# Side-chain replacements in a nanobody against an endonuclease domain

The target is an endonuclease domain-containing protein from Alphaproteobacteria.

Target sequence: MSRISPITRSRARELRAEMTPQERQVWAGLRDMNRAMGTHFRRQAPIGPFIADFVDYGRRLVVEIDGGQHGGSDDAARDRFLRAQGFRVLRFWNSDVTGNLDGVLQVVLEAVEAR

Starting nanobody, numbered sequentially along the chain: QVQLVESGGGSVQAGGSLRLSCAASGNVSLIYYMGWFRQAPGKEREGVAALDTRSGKTYYADSVKGRFTVSLDNAKNTVYLQMNSLKPEDTALYYCAALGSYVSDGYLDAEEYLYWGQGTQVTVSA

Predicted complex (target, then binder):
Amino acid sequence: MSRISPITRSRARELRAEMTPQERQVWAGLRDMNRAMGTHFRRQAPIGPFIADFVDYGRRLVVEIDGGQHGGSDDAARDRFLRAQGFRVLRFWNSDVTGNLDGVLQVVLEAVEAR
Amino acid sequence: QVQLVESGGGSVQAGGSLRLSCAASGNVSLIYYMGWFRQAPGKEREGVAALDTRSGKTYYADSVKGRFTVSLDNAKNTVYLQMNSLKPEDTALYYCAALGSYVSDGYLDAEEYLYWGQGTQVTVSA
């Protein structure tokens, strides 16, 4: 049985209310993808003890927007957990979202098509 | 949207050297990692070497450490695999692959890579 702590659920609600500009840009593209392709991306969604920026549970695809810090031990443990659950994790830096949103969304689309 | 083209394969005697090249084109600004994989007949595809295109950090399979070197020419969007001290066990079809997102591990896991070249054959005779 998967348990989501009250603190984790409260953080998820807070994060959904306070998306960054880059998260809003990506979310708009993912909503368009949901309508056009029948994907089911949801924002700030729990997977086990973690909250993912965007998840399509059916395709087991996670999209994460990172504020510029990579390679931390917390990221490695999180990604190992997600992969063990069958998720593919796509992480993009905020600067790539700002500078090349179309490229980011194209990578996501290609991953959707590969699933 | 990313196209990868390998070259430089061929036949060489054990102890020899080869340099493989992989030219990337298309939406190359989002290539976070480039990697080399290989598959011998009857075996599973395995990771050989990978490079973080932004930091320059490199990763190697234990079986090739000290013999193979991966490098990048940013101006040409081309990654190289310098293979020295080649052994018959290195005989395989070598693939270039690219990863359009960040990973914190799994740099040599084929399942992480979305874009693949067609491969170039390397044959090392005894």
């Amino acid at each position: 049985m998967s348990r989501i702590s009250p603190i984790t659920r409260s953080r998820a609600r807070e994060l959904r209310a306070e998306m960054t500009p880059q998260e809003r840009q990506v979310w708009a593209g993912l909503r368009d993808m949901n309508r056009a392709m029948g994907t089911h991306f949801r924002r700030q969604a729990p997977i086990g003890p973690f909250i993912a920026d965007f998840v399509d549970y059916g395709r087991r695809l996670v999209v994460e927007i990172d504020g510029g810090q990579h390679g931390g031990s917390d990221d490695a443990a999180r990604d190992r957990f997600l992969r063990a659950q069958g998720f593919r994790v796509l992480r993009f830096w905020n600067s790539d979202v700002t500078g090349n949103l179309d490229g980011v969304l194209q990578v996501v689309l290609e991953a959707v098509e590969a699933r | 949207q990313v196209q990868l083209v390998e070259s430089g394969g061929g036949s060489v005697q054990a102890g020899g050297s080869l340099r493989l090249s992989c030219a990337a084109s298309g939406n190359v600004s989002l290539i976070y990692y480039m990697g080399w994989f290989r598959q011998a007949p009857g075996k599973e595809r395995e990771g050989v070497a990978a490079l973080d295109t932004r930091s320059g950090k490199t990763y190697y399979a234990d079986s090739v450490k000290g013999r193979f070197t991966v490098s990048l020419d940013n101006a040409k969007n081309t990654v190289y695999l310098q293979m020295n001290s080649l052994k018959p066990e290195d005989t395989a079809l070598y693939y270039c692959a690219a990863l359009g997102s960040y990973v914190s591990d799994g740099y040599l896991d084929a399942e992480e890579y979305l874009y693949w070249g067609q491969g170039t054959q390397v044959t090392v005779s005894a």

All structures and effects described here are computed predictions, and none has been measured in the laboratory.

## L30N + S104E

Predicted affinity is lower with this candidate than with the starting design. In the nanobody's CDR1, L30 packs against target D96, G103 and V104, whereas the more polar asparagine keeps only G103. In CDR3, S104 rests against target D75 and A76, and glutamate there brings a negative charge close to D75. Poorer nonpolar packing and charge repulsion may both contribute, despite a new hydrogen bond from nanobody Y102 to target D66. The starting design remains the running best.

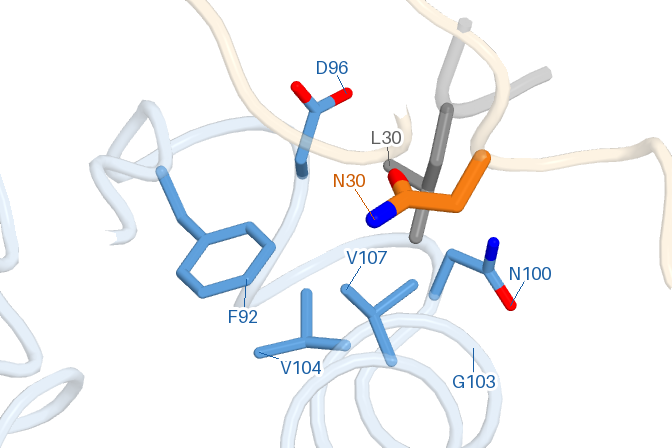
L30N near target D96, G103 and V104, with the old side chain gray, the new one orange and target residues blue. These views use one predicted model apiece and draw its polar contacts as dashes; only those that persist from model to model count as bonds in the text.

## Y32V + Y102F

The calculation disfavors this pair. Y32, in CDR1, lays its ring against target F92 and W93 and hydrogen-bonds to D96 and the W93 backbone. Valine, short and without a hydroxyl, makes no lasting contact, and nanobody S29 also loses its hydrogen bond to target N100. In CDR3, F102 keeps the backbone hydrogen bond to target R91 and touches more of the target than tyrosine did. The loss of Y32 is therefore the likelier cause, and the pair is dropped.

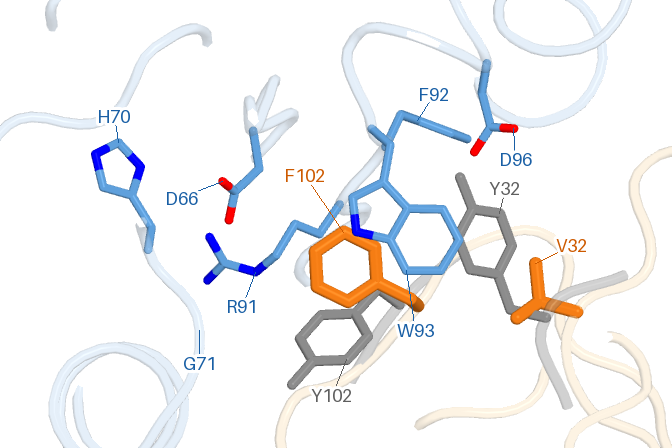
Y32V + Y102F with target D66, R91, F92, W93 and D96.

## G100L + Y102Q

Predicted binding is improved. Nanobody G100, in CDR3, only grazes target F92 and V107, while leucine supplies a nonpolar side chain that packs against V107 on a target helix. Q102 retains the backbone hydrogen bond to target R91 and packs against W93 as well as R91. Nanobody S101 gives up its contact with target F92 but gains a hydrogen bond to the R91 backbone, and framework residue Q1 gains one to the target G103 backbone.

Added nonpolar packing is a plausible source of the gain, although the two replacements cannot be credited separately. Both enter the running best.

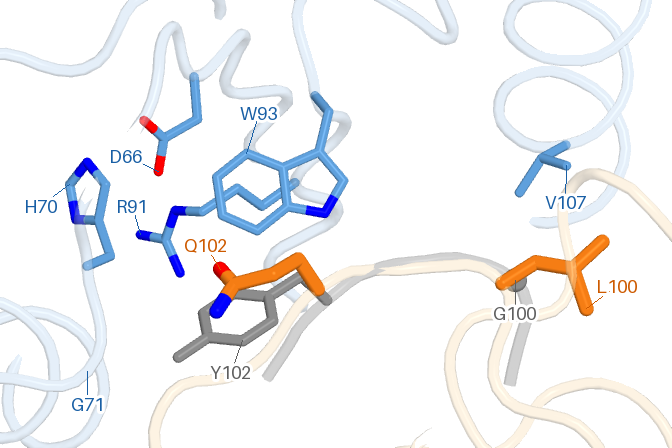
G100L + Y102Q with target R91, W93 and V107.

## N27H + L30E

These CDR1 replacements bring a large predicted loss. In the running best, N27 hydrogen-bonds to the target's loop residue N100, and L30 packs against target D96, G103 and V104. The candidate cannot be placed reliably on the target, so its contacts are unknown. Glutamate would put a charge near both nonpolar surface and acidic D96, and histidine may not reproduce the asparagine's hydrogen bond. Neither is kept.

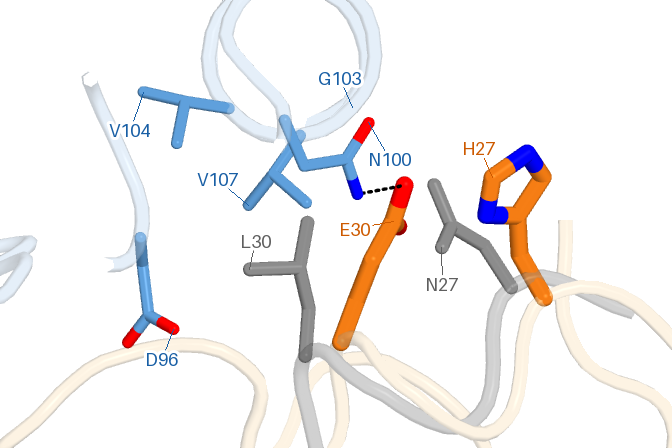
N27H + L30E near target D96, N100, G103 and V104.

## L30I + S101D

Predicted affinity is much lower, and the model finds no dependable binding arrangement. Isoleucine is as nonpolar as nanobody L30 but branches closer to the backbone, which may alter its fit against target G103. In CDR3, S101 packs against target L90 and hydrogen-bonds to the R91 backbone. Aspartate could be costly there because a charge would lie against nonpolar surface. Either replacement might be responsible, and the running best stands.

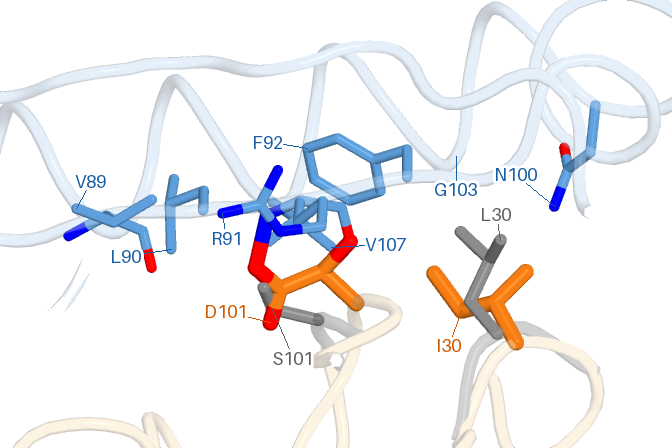
L30I + S101D near target L90, R91, F92 and G103.

## Q102S + D109L

Predicted binding is essentially unchanged. Nanobody S102 preserves the backbone pairing with target R91 and the contact with W93, trading glutamine's packing on R91 for a further hydrogen bond to its backbone. Elsewhere in CDR3, D109 has no persistent target contact, whereas leucine reaches target R83. Nanobody S101 gains a hydrogen bond to the target V89 backbone, while Q1 loses its bond to G103. The new contacts bring no net advantage, and the replacements are not carried forward.

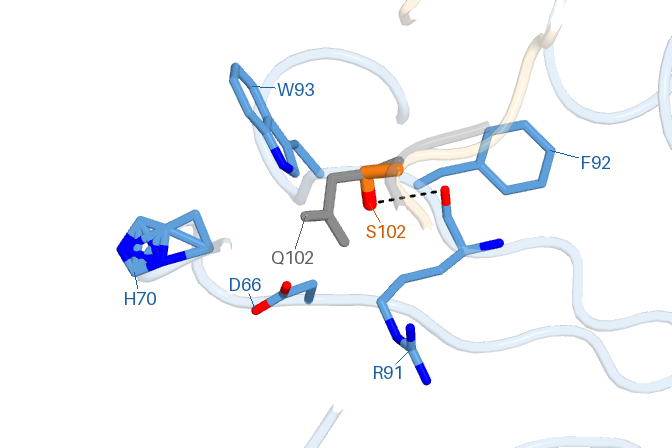
Q102S beside target R91, F92 and W93.

## R54L + Q102V

This candidate is computed to be unfavorable. R54, in the nanobody's CDR2, forms a salt bridge with target D96. Leucine cannot pair with that charge and instead packs against target W93. Nanobody V102 keeps the same contacts with target R91 and W93 that glutamine makes, so the missing salt bridge is the more likely explanation. The running best retains R54 and Q102.

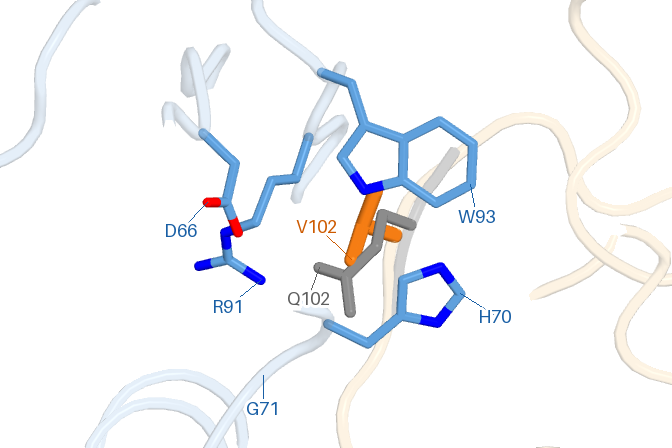
Q102V beside target R91 and W93.

## R54K + S101G

Predicted binding is sharply reduced. Lysine preserves the positive charge at nanobody position 54, yet it too settles against target W93 without forming the D96 salt bridge. Arginine's longer reach and broad guanidinium group may be what the pairing needs.

Glycine at nanobody position 101 loses the packing on target L90 and the hydrogen bond to the R91 backbone, and it may make CDR3 more flexible. Nanobody Q1 also loses its contacts with target G103 and Q106. The damage cannot be assigned to one site, and both replacements are discarded.

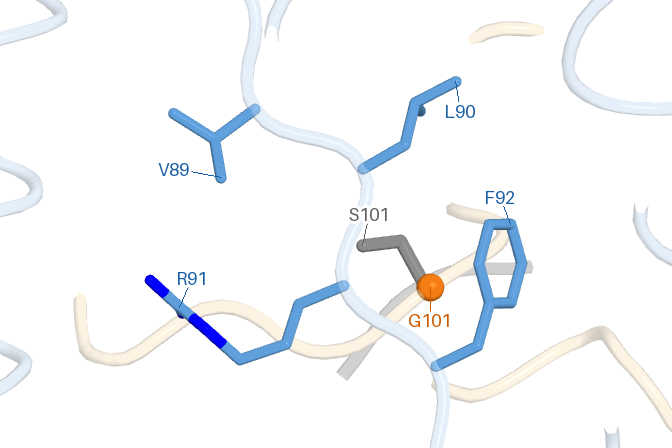
S101G beside target V89, L90, R91 and F92.

## S101W + E112Y

The calculation rates this candidate about level with the running best. Nanobody W101 spreads across target L90, F92 and V107 but lacks serine's hydrogen bond to the R91 backbone. Further along CDR3, Y112 exchanges glutamate's salt bridge with target R83 for a hydrogen bond and packing against the same residue. Nanobody Q1 loses its contacts with target G103 and Q106, and E111 loses its backbone hydrogen bond to target R88. Extra aromatic packing may simply offset the lost polar contacts. The running best does not change.

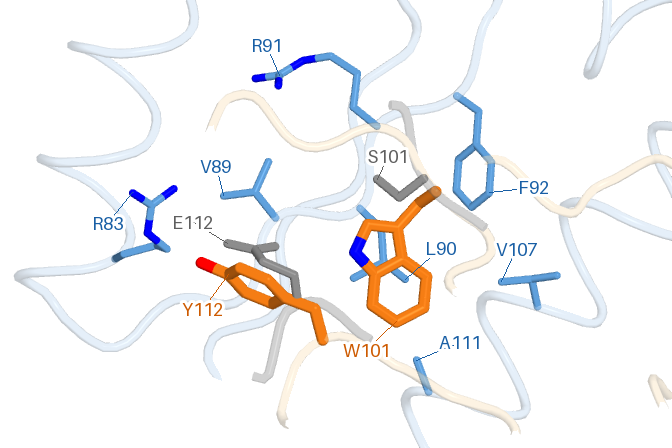
S101W + E112Y with target R83, L90, F92 and V107.

## S101T + S104R

The result is a predicted loss. Nanobody T101 reproduces serine's contacts with target L90 and the R91 backbone, which directs suspicion toward position 104. In the running best, S104 touches target D75 and hydrogen-bonds to D79 and the A76 backbone. Arginine forms salt bridges with target D66 and D75, but it loses those hydrogen bonds and approaches the positively charged target R91.

This surface carries both charges, which may explain why neither candidate with a charged residue at 104 fares well. The pair is set aside.

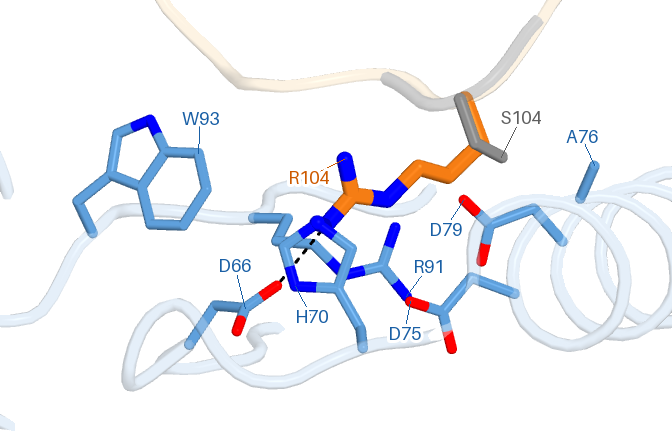
S104R among target D66, D75, A76, D79 and R91.

## S101N + L114Q

Predicted affinity is higher. Nanobody N101 packs against target F92 as well as L90, although serine's hydrogen bond to the R91 backbone is gone. At the end of CDR3, L114 packs against target R88, whereas glutamine only brushes R88, L90 and V107. Nanobody Q102 gains a hydrogen bond to target R91, and the backbone hydrogen bond to target R88 passes from nanobody E111 to E112.

CDR3 may sit better along the target strand as a result, but the contacts do not reveal which replacement matters more. Both join G100L + Y102Q in the running best.

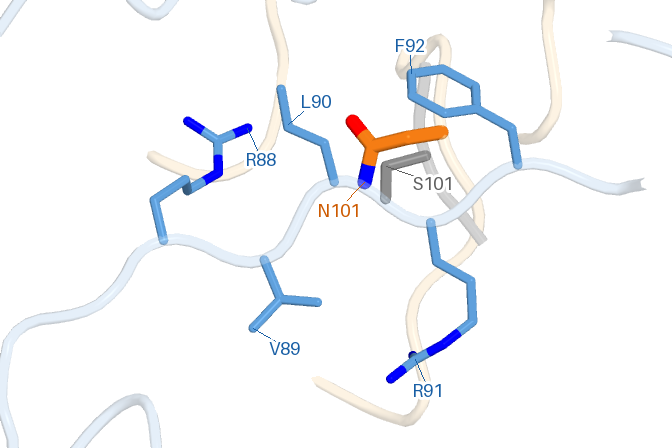
S101N beside target R88, L90, R91 and F92.

## S104N + E111D

The computed effect is neutral. Nanobody N104 keeps serine's hydrogen bond to target D79 while giving up the packing on D75 and A76, and Q102 loses its added hydrogen bond to target R91. Nanobody position 111, also in CDR3, makes only glancing contact with target R88 as either glutamate or aspartate. A small, uncharged polar side chain thus appears adequate at 104. With nothing gained, the running best stays as it is.

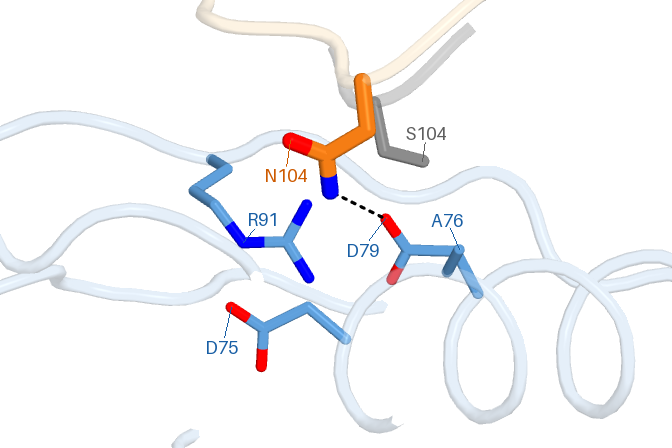
S104N beside target D75, A76 and D79.

## Y32L + Q102D

The calculation strongly disfavors these replacements and yields no trustworthy complex. Leucine at nanobody position 32 offers neither the ring that packs against target F92 and W93 nor the hydroxyl available for hydrogen bonding near D96. Aspartate at 102 might seem a good partner for target R91, but it is shorter than glutamine and would bring a charge near W93 and acidic D66. These explanations are only inferences, and neither replacement is retained.

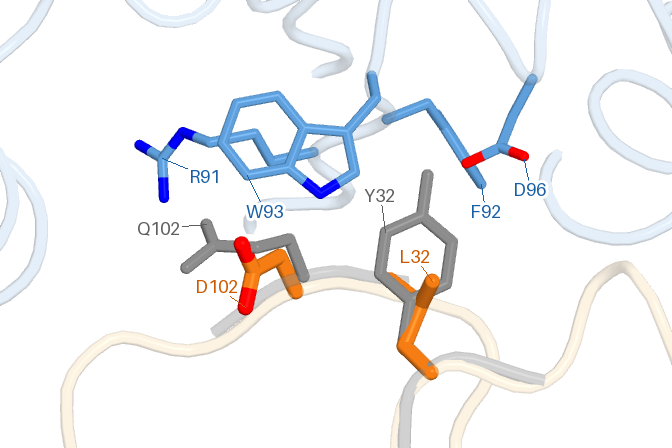
Y32L + Q102D overlaid on the earlier design's pose, with target R91, F92, W93 and D96.

## Y32R + D105I

This pair is computed to be highly unfavorable. Nanobody R32 could in principle pair with target D96, but it only packs against W93, losing tyrosine's hydrogen bonds and its contact with F92. In CDR3, D105 forms a salt bridge with target R83. Isoleucine instead lies against target A76, D79, R80 and R83, with a backbone hydrogen bond to R83, and nanobody Q1 and Q102 each lose a hydrogen bond. Broader contact with this charged helix apparently cannot make up for the lost interactions, so the candidate is rejected.

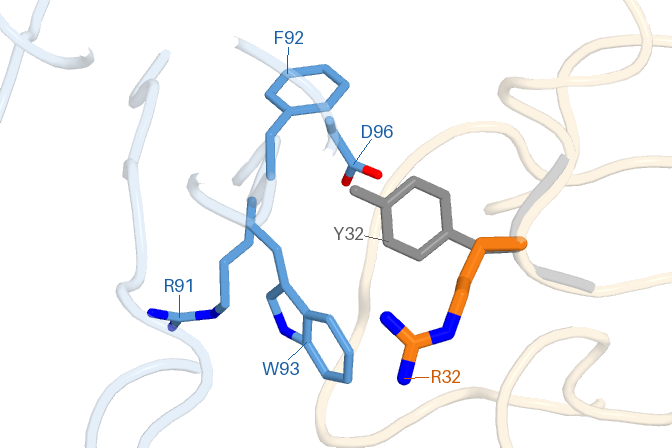
Y32R beside target F92, W93 and D96.

## Y32P + E112K

Predicted affinity falls steeply, and the nanobody's position on the target becomes uncertain. Proline cannot supply the aromatic packing or side-chain hydrogen bonds of nanobody Y32, and it may distort CDR1. In the running best, E112 forms salt bridges with target R83 and R88, so lysine would be expected to turn attraction into repulsion. Each replacement could be harmful alone, and neither is adopted.

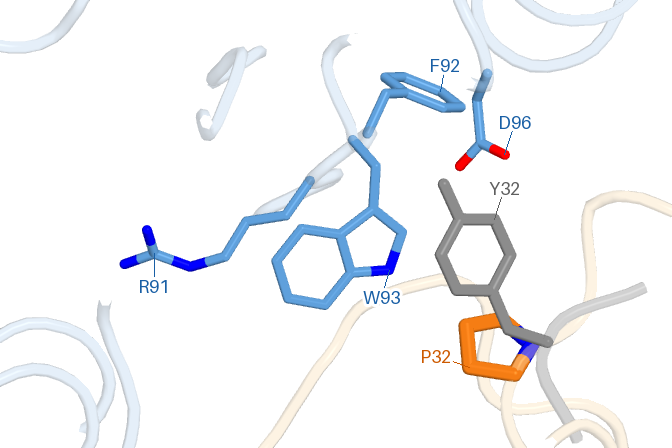
Y32P near target F92, W93 and D96.

## S29G + L100I

A large predicted loss accompanies this pair, again without a reliable model of the complex. Glycine removes the CDR1 hydroxyl of S29, which hydrogen-bonds to target N100. Isoleucine changes the shape of nanobody L100, which packs against target V107. A looser CDR1 or a poorer fit in CDR3 might contribute, but the contacts do not explain so large an effect. The running best is unchanged.

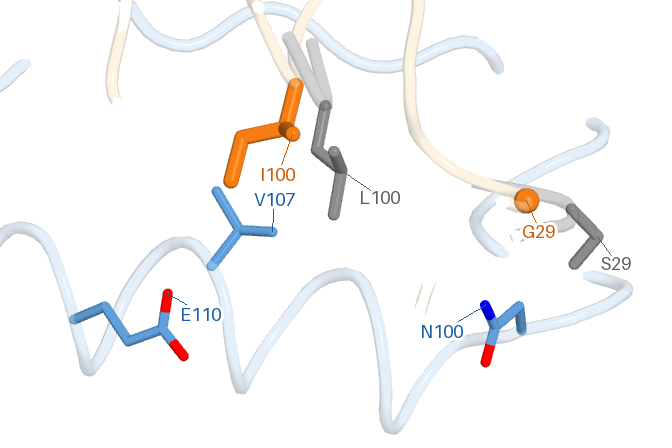
S29G + L100I near target N100, V107 and E110.

## The overall best design

The best design carries G100L + S101N + Y102Q + L114Q, all in CDR3. Its interface is modelled with confidence, and its predicted binding is much stronger than that of the starting nanobody.

Its sequence is: QVQLVESGGGSVQAGGSLRLSCAASGNVSLIYYMGWFRQAPGKEREGVAALDTRSGKTYYADSVKGRFTVSLDNAKNTVYLQMNSLKPEDTALYYCAALLNQVSDGYLDAEEYQYWGQGTQVTVSA

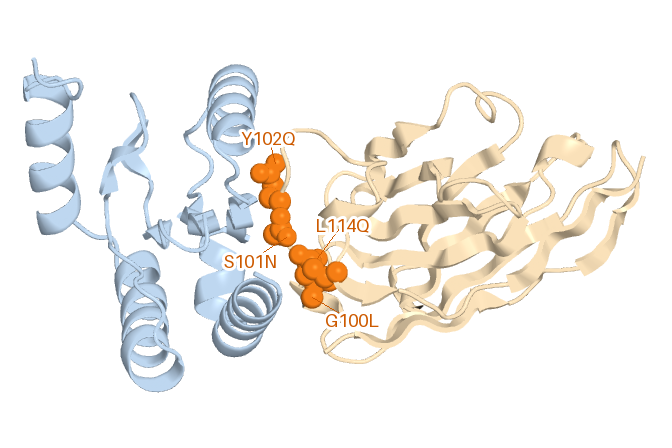
The whole complex, with the target pale blue, the nanobody pale orange and the side chains that differ from the start as orange spheres.

## What the predictions favor against this target

The predictions favor a binder that follows the target strand from R88 to W93 and reaches the helices on either side. Because replacements were made in pairs, preferences at individual positions remain inferences.

In CDR1, the favored residues are tyrosine at 32, combining aromatic packing on target F92 and W93 with hydrogen bonding, and leucine at 30, against target G103 and V104. Every candidate that replaces either has lower predicted affinity. Nanobody N27 and S29 provide small polar partners for target N100. In CDR2, arginine at 54 pairs with target D96, as neither lysine nor leucine does.

In CDR3, leucine at 100 covers target V107, and an uncharged side chain at 101 packs on L90, with asparagine in the best design. Position 102 pairs with target R91 through its backbone and appears to accept serine as well as glutamine. Position 104 suits a small, neutral hydrogen-bonding residue facing target D79. Acidic D105 and E112 complement target R83, with E112 also reaching R88, although tyrosine at 112 appears tolerable. Glutamine at 114 is favored in combination with N101. At the edge, nanobody Q1 and Y115 hydrogen-bond to the target G103 backbone and E110, respectively.

The calculations argue against charges at nanobody positions 30 and 104, glycine or aspartate at 101, aspartate at 102 and lysine at 112. They also caution against treating leucine and isoleucine as interchangeable, or giving up a well-placed polar interaction merely to touch more of the target.